Mutating a minibinder against a bacterial cytosine methyltransferase

The target is a cytosine methyltransferase from an Acidobacteriota bacterium.

Target sequence: MSHIFNRKRTEKQRKELRNSGTAAEAMLWKHLQRRQILGKKFRRQEGIGPYIVDFYCPECRVIVELDGAPHFEADEQEYDAERTNYLEELGMKVIRFENRTLYEDTERVLETIKQELRGRERR

Starting binder: QLPSALRGLEGLSPEEQIAIAQRYARQLKGKLIRRHERKLQRMAPRVSPEEVARRRQAHREHVQRIVARFFRRQLAAIDAQ

Folding the sequences together gives this model.
């Protein structure tokens, strides 16, 4: 019975993650998983330094980020710039899409990702 | 010359402006911590609780440095008036 409580707690955490706007992430993951994009493996929710990134391709060092509702004060922009600078100094390329762009123009999102992967292939 | 956190408050005393900047810094800290916590919770099922705690603490320390730098800039702008 103790394992049942642990499973229920984990399922509650999963539901909260889904409800916190993970629908766009789930949609993009359906396109990235199983090496569907140029044969490249992506990982979800990868930890890099003090940050967690939405999707990461180790082979190409490409990070893909989904942004739900960009409302930026200047100080939030500084945090986001510092985050990007940190990741880029490690040799990674960060590309960001609004969730709306994913829903409204999925093919543009995927083509942009492909272009970045092609530019970094066999590195 | 006042930053966005203090815009429209030029008529207040420096003490009042400092208090408002402190409140804004706390709000910014909370917002950045919550943004990361949402990502951390999505990672949590795949890593140990110890790793979750370590990552939470490392990010909180990082945010503290950013917010402290933000606050120092507000103080400098207030002092430059």
């Amino acid at each position: 019975m103790s394992h049942i409580f642990n499973r229920k707690r984990t399922e509650k955490q999963r539901k909260e993650l889904r409800n916190s706007g993970t629908a766009a992430e789930a949609m993009l993951w359906k396109h990235l998983q199983r090496r569907q994009i140029l044969g490249k493996k992506f990982r979800r929710q990868e930890g890099i330094g003090p940050y967690i990134v939405d999707f990461y391709c180790p082979e190409c060092r490409v990070i893909v980020e989904l942004d739900g509702a960009p409302h930026f004060e200047a100080d939030e922009q500084e945090y986001d710039a510092e985050r990007t600078n940190y990741l880029e100094e490690l040799g990674m390329k960060v590309i960001r899409f609004e969730n709306r762009t994913l829903y409204e123009d999925t093919e543009r999102v995927l083509e942009t990702i492909k272009q970045e992967l092609r530019g970094r292939e066999r590195r | 010359q006042l930053p966005s956190a203090l815009r429209g408050l030029e008529g207040l005393s420096p003490e009042e402006q400092i208090a408002i900047a402190q409140r804004y810094a706390r709000q910014l800290k909370g917002k950045l911590i919550r943004r990361h916590e949402r990502k951390l919770q999505r990672m949590a099922p795949r890593v140990s609780p110890e790793e979750v705690a370590r990552r939470r603490q490392a990010h909180r320390e990082h945010v503290q440095r950013i917010v402290a730098r933000f606050f120092r800039r507000q103080l400098a702008a207030i002092d430059a008036q």

Every structure and binding effect described here comes from computer prediction, not from measurement.

Trial 1. What happens when the starting binder takes Q41A and M43F, both in helix 2?

Result: The calculation strongly disfavors the pair, so the starting design remains the parent, the best design so far. Binder position 41 has no stable contact before or after. The binder's Met43 lies against target Gln45 and Ile52, whereas Phe43 keeps only Ile52. A rigid ring may fit here less well than flexible methionine, although the two mutations are not tested apart.

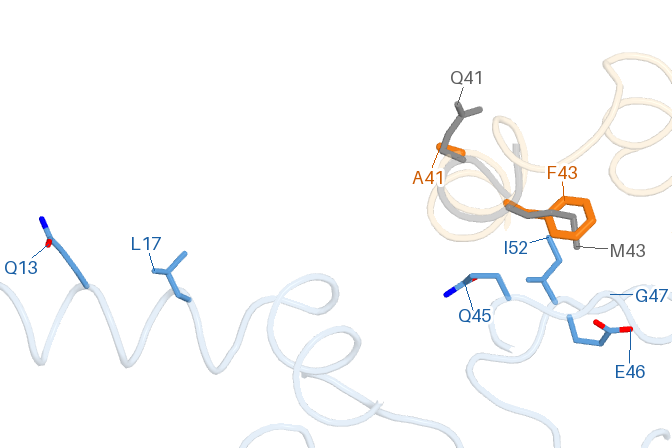
M43F and Q41A, with old side chains in gray, new ones in orange, and target residues including Gln45 and Ile52 in blue. The close-ups each come from a single predicted structure, whose polar contacts are dashed; the description keeps to bonds found in a majority of the models.

Trial 2. How does the binder respond to F71K in helix 3?

Result: It ranks far worse, and the parent stays. The binder's Phe71 makes no lasting contact with the target, yet with lysine there the complex cannot be modelled with confidence. Perhaps the ring supports the binder's own fold.

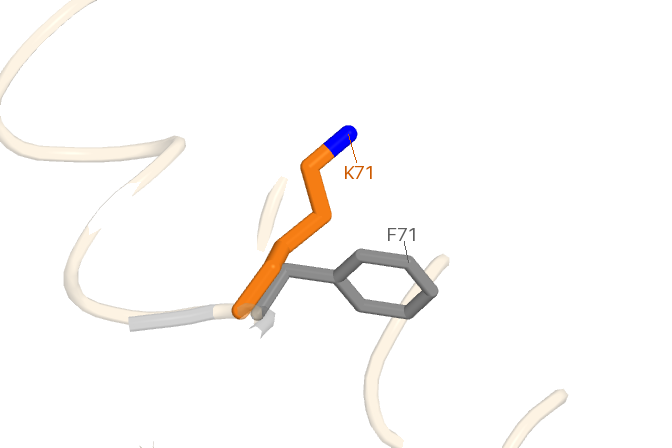
F71K, with no target residue near enough to draw.

Trial 3. Does R7Q, in a binder loop, make a difference?

Result: The score is essentially unchanged, and the mutation is not kept. Neither side chain engages the target, which suggests that this positive charge matters little.

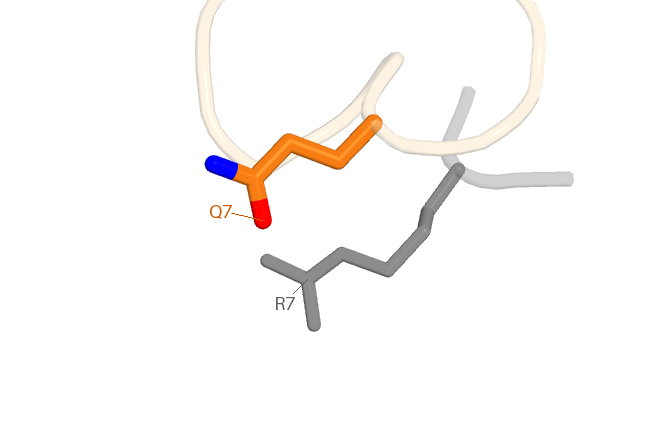
R7Q, with no target residue in range.

Trial 4. What comes of combining S4R in helix 1 with A58L in helix 3?

Result: This design is predicted to bind more tightly and becomes the parent. Binder position 4 forms no stable contact as serine or arginine. Leu58, however, reaches target Pro50, which the shorter alanine did not hold. Proline's nonpolar ring is a natural partner for leucine, but this trial cannot assign the gain to either mutation.

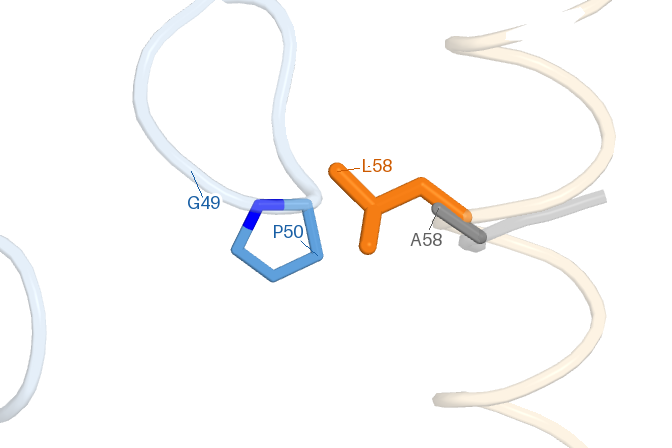
A58L beside target Gly49 and Pro50.

Trial 5. What does F71K do in this new parent?

Result: It is again a predicted loss and is dropped. Position 71 still holds no target residue, but hydrogen bonds disappear elsewhere, from binder Arg42 to target Thr22 and from binder Arg46 to the backbone of target Gln45. Both trials of this mutation fit an indirect role for the phenylalanine, possibly in keeping the helices aligned.

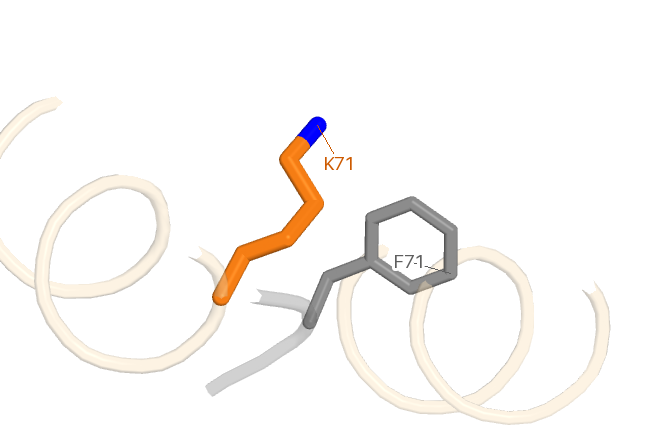
F71K, with no target residue close enough to appear.

Trial 6. How do H62F and R69S, both in helix 3, fare together?

Result: They are inferior by the score, and neither is kept. Phe62 rests against target Pro50 and Tyr51 as the binder's His62 did, but lacks the ring nitrogens needed for the hydrogen bond to Tyr51. The binder's Ser69 gives up arginine's salt bridges to target Glu78 and Glu82. Either loss of polar contact could be responsible.

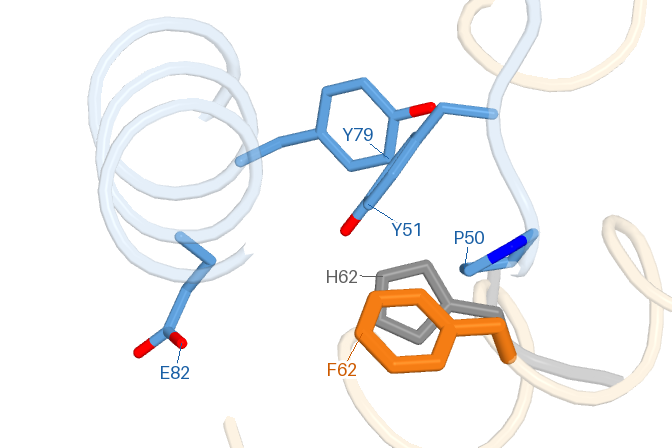
H62F with target Pro50, Tyr51, Tyr79 and Glu82.

Trial 7. What if L32V shortens a side chain in helix 2?

Result: The calculation favors it, and it joins S4R and A58L in the parent. Valine sits against target Tyr79, as leucine did. Around it, binder Val63 now meets Tyr79 too, and binder Phe70 settles against target Glu78 and Glu82. The smaller residue may let helix 3 lie closer to the target's helix. That apparently outweighs the contacts lost from binder Arg35, Arg42 and Arg69 to target Tyr79, Thr22 and Glu78, respectively.

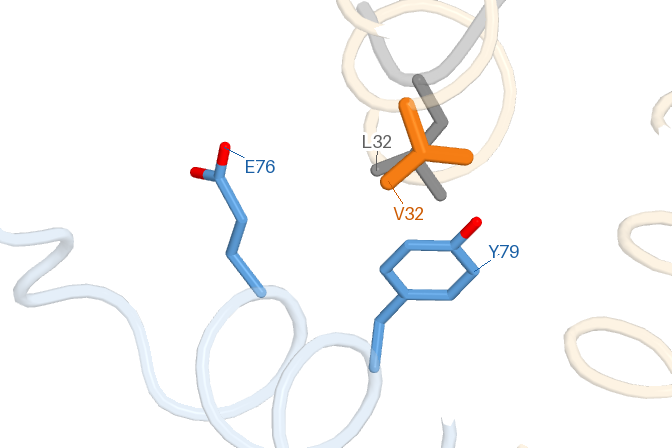
L32V next to target Glu76 and Tyr79.

Trial 8. With Val32 in the binder, what is the effect of the loop mutation R7Q?

Result: It ranks about level with the parent, which is retained. Position 7 again has no stable target contact, and a new contact between binder Arg42 and target Glu25 brings no evident benefit.

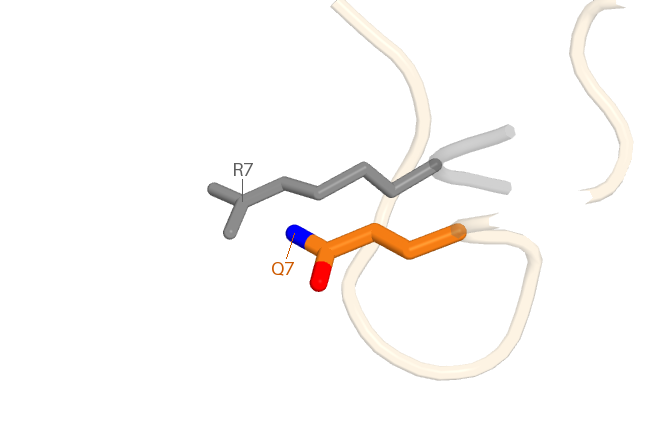
R7Q, without any target residue nearby to show.

Trial 9. What follows when R38E reverses a charge in helix 2?

Result: Predicted binding hardly changes, so the parent stands. Neither residue holds on to the target, which probably explains the tolerance. Binder Arg35 picks up a hydrogen bond to target His71, to little effect.

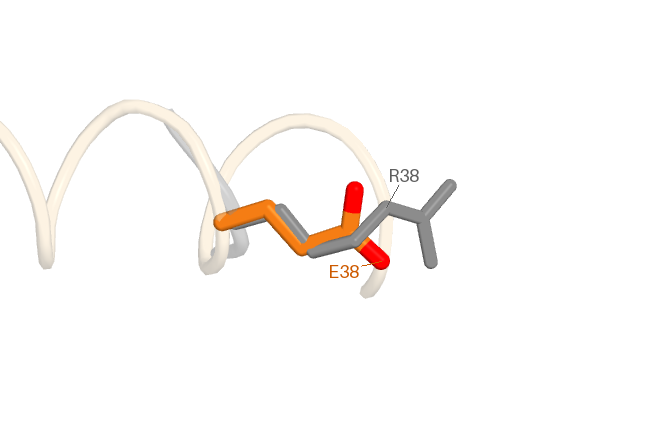
R38E, with no target residue within drawing distance.

Trial 10. How does the design rank with L28F in helix 2 and F70V in helix 3?

Result: It ranks worse and is set aside. The binder's Leu28 touches target Asp75 and Glu76, while Phe28 trades Glu76 for Tyr79. The binder's Phe70 spans target Glu78, Tyr79 and Glu82, but Val70 only grazes Glu78. Binder Val63 also leaves Tyr79. Despite some new polar contacts elsewhere, moving bulk from helix 3 to helix 2 seems to spoil the fit, though either mutation could be the cause.

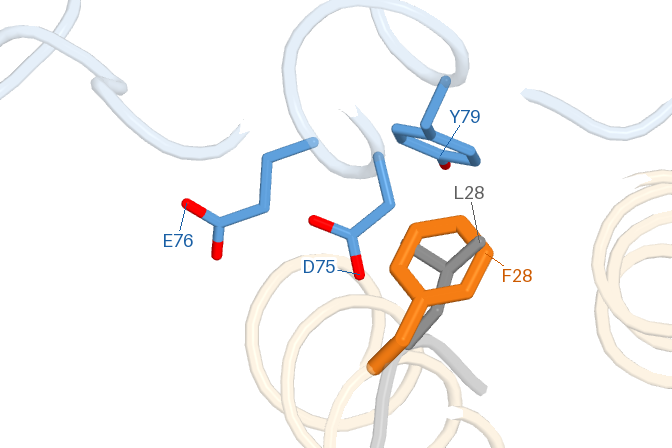
L28F among target Asp75, Glu76 and Tyr79.

Trial 11. What about the charge reversal R55E in helix 3?

Result: The predicted loss is large, and the parent keeps Arg55. That long side chain lies along target Gly47 and Ile52, whereas glutamate only brushes those residues and their neighbors Gly49 and Tyr51. Binder Val63 and Phe70 also lose contacts. Arginine forms no salt bridge here, so its reach may be what counts, although added negative charge could also be unwelcome at this largely acidic site.

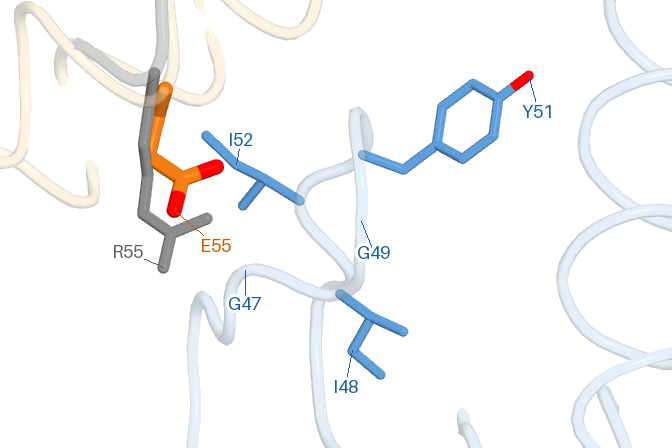
R55E with target Gly47, Ile48, Gly49, Tyr51 and Ile52.

Trial 12. Where do L28Y and R46E, both in helix 2, leave the design?

Result: It is predicted to bind more weakly, and both are discarded. The binder's Arg46 sits near the like charge of target Arg44, but hydrogen bonds to the backbone of Arg44 and Gln45. Glu46 gains a salt bridge to Arg44 and forfeits those bonds. Meanwhile binder Tyr28 shifts from target Glu76 to Tyr79, as Phe28 did, and binder Val63 and Ile66 lose their hold on Tyr79. Crowding by the new ring, the missing backbone bonds, or both may outweigh the improved charge pairing.

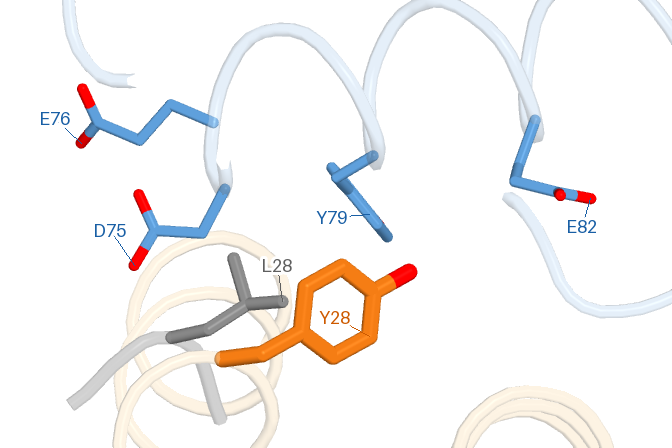
L28Y with target Asp75, Glu76, Tyr79 and Glu82.

Trial 13. What do R46Y in helix 2 and H62L in helix 3 do together?

Result: The pair is disfavored, leaving the parent unchanged. The binder's Tyr46 loses the backbone hydrogen bonds and finds no stable substitute. Its Leu62 still touches target Pro50 and Tyr51 but cannot hydrogen bond to Tyr51. This echoes trials 6 and 12 and suggests that these bonds matter, although neither position has been changed alone.

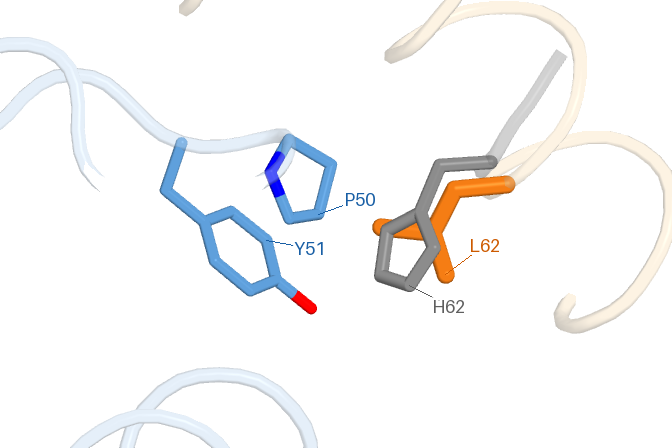
H62L against target Pro50 and Tyr51.

Trial 14. What happens if V32L restores the original helix 2 residue while F70A trims helix 3?

Result: This variant is inferior by the score and is not adopted. The binder's Leu32 still meets target Tyr79, but Ala70 loses the ring's contacts with target Glu78, Tyr79 and Glu82. That missing surface is a plausible cost, yet trial 7 indicates that the return to leucine could itself account for a loss.

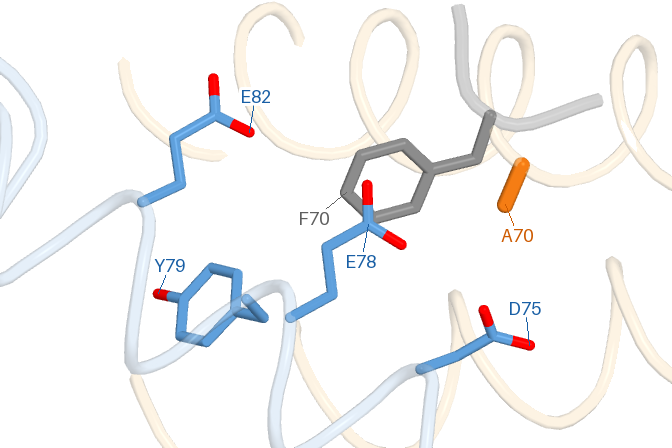
F70A with target Asp75, Glu78, Tyr79 and Glu82.

Trial 15. How does M43N in helix 2 compare with the parent?

Result: Weaker binding is predicted, so the binder keeps Met43. Asparagine stays against target Gln45 but no longer reaches Ile52, and a short polar amide is a poor partner for that hydrocarbon side chain. Phenylalanine in trial 1 kept only Ile52. Methionine appears to have the length and flexibility to touch both.

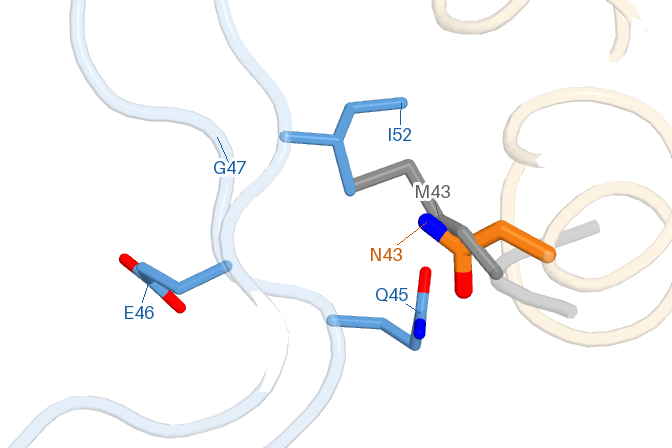
M43N near target Gln45, Glu46, Gly47 and Ile52.

Trial 16. What does the helix 3 reversion L58A do on its own?

Result: The calculation shows no clear preference, and the parent keeps Leu58. Alanine only skims target Pro50. Binder Arg55 loses target Gly47, while binder Arg42 regains its hydrogen bond to target Thr22. The leucine contact thus seems dispensable in this parent, and the contacts leave the gain in trial 4 unexplained.

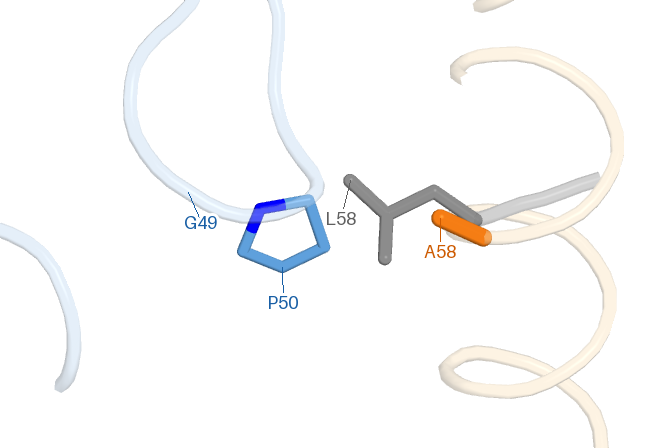
L58A beside target Gly49 and Pro50.

The best design comes from trial 7 and carries S4R, L32V and A58L. It ranks far better than the start, and its interface is predicted with confidence.

Final binder: QLPRALRGLEGLSPEEQIAIAQRYARQLKGKVIRRHERKLQRMAPRVSPEEVARRRQLHREHVQRIVARFFRRQLAAIDAQ

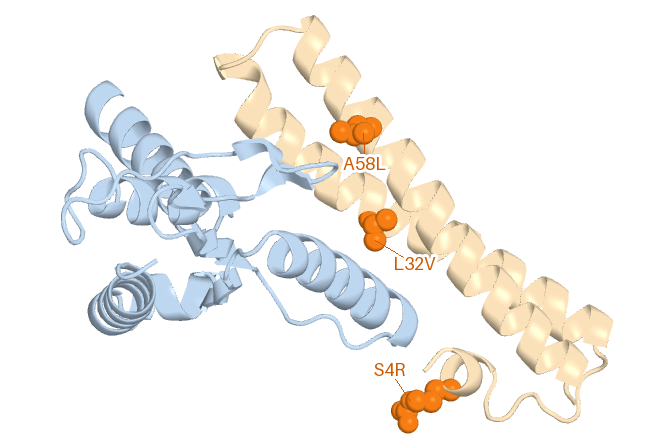
The final complex, with the target in pale blue, the binder in pale orange, and side chains that differ from the start as orange spheres.

The predictions favor a binder that fits closely around target Tyr79 and Ile52. Tyr79 is met by binder Val32, Val63, Ile66 and Phe70, with a hydrogen bond from His59, and valine is preferred to leucine at position 32. Ile52 is covered by binder His36, Lys39, Leu40, Met43 and Arg55, and single mutations support long, flexible side chains at 43 and 55.

Polar contacts surround these patches in the model. Binder Lys31, Arg35, Lys39, Arg42, Arg69 and Arg73 pair with the target's acidic residues, though none is tested alone. Paired mutations suggest keeping the binder's hydrogen bonding Arg46 and His62, leucine over an aromatic residue at 28, and a large ring at 70. The calculation is indifferent to the changes tried at binder positions 7 and 38 and to alanine at 58 in the final design. It disfavors asparagine at 43, glutamate at 55, and lysine in place of Phe71, even though that phenylalanine has no stable contact with the target.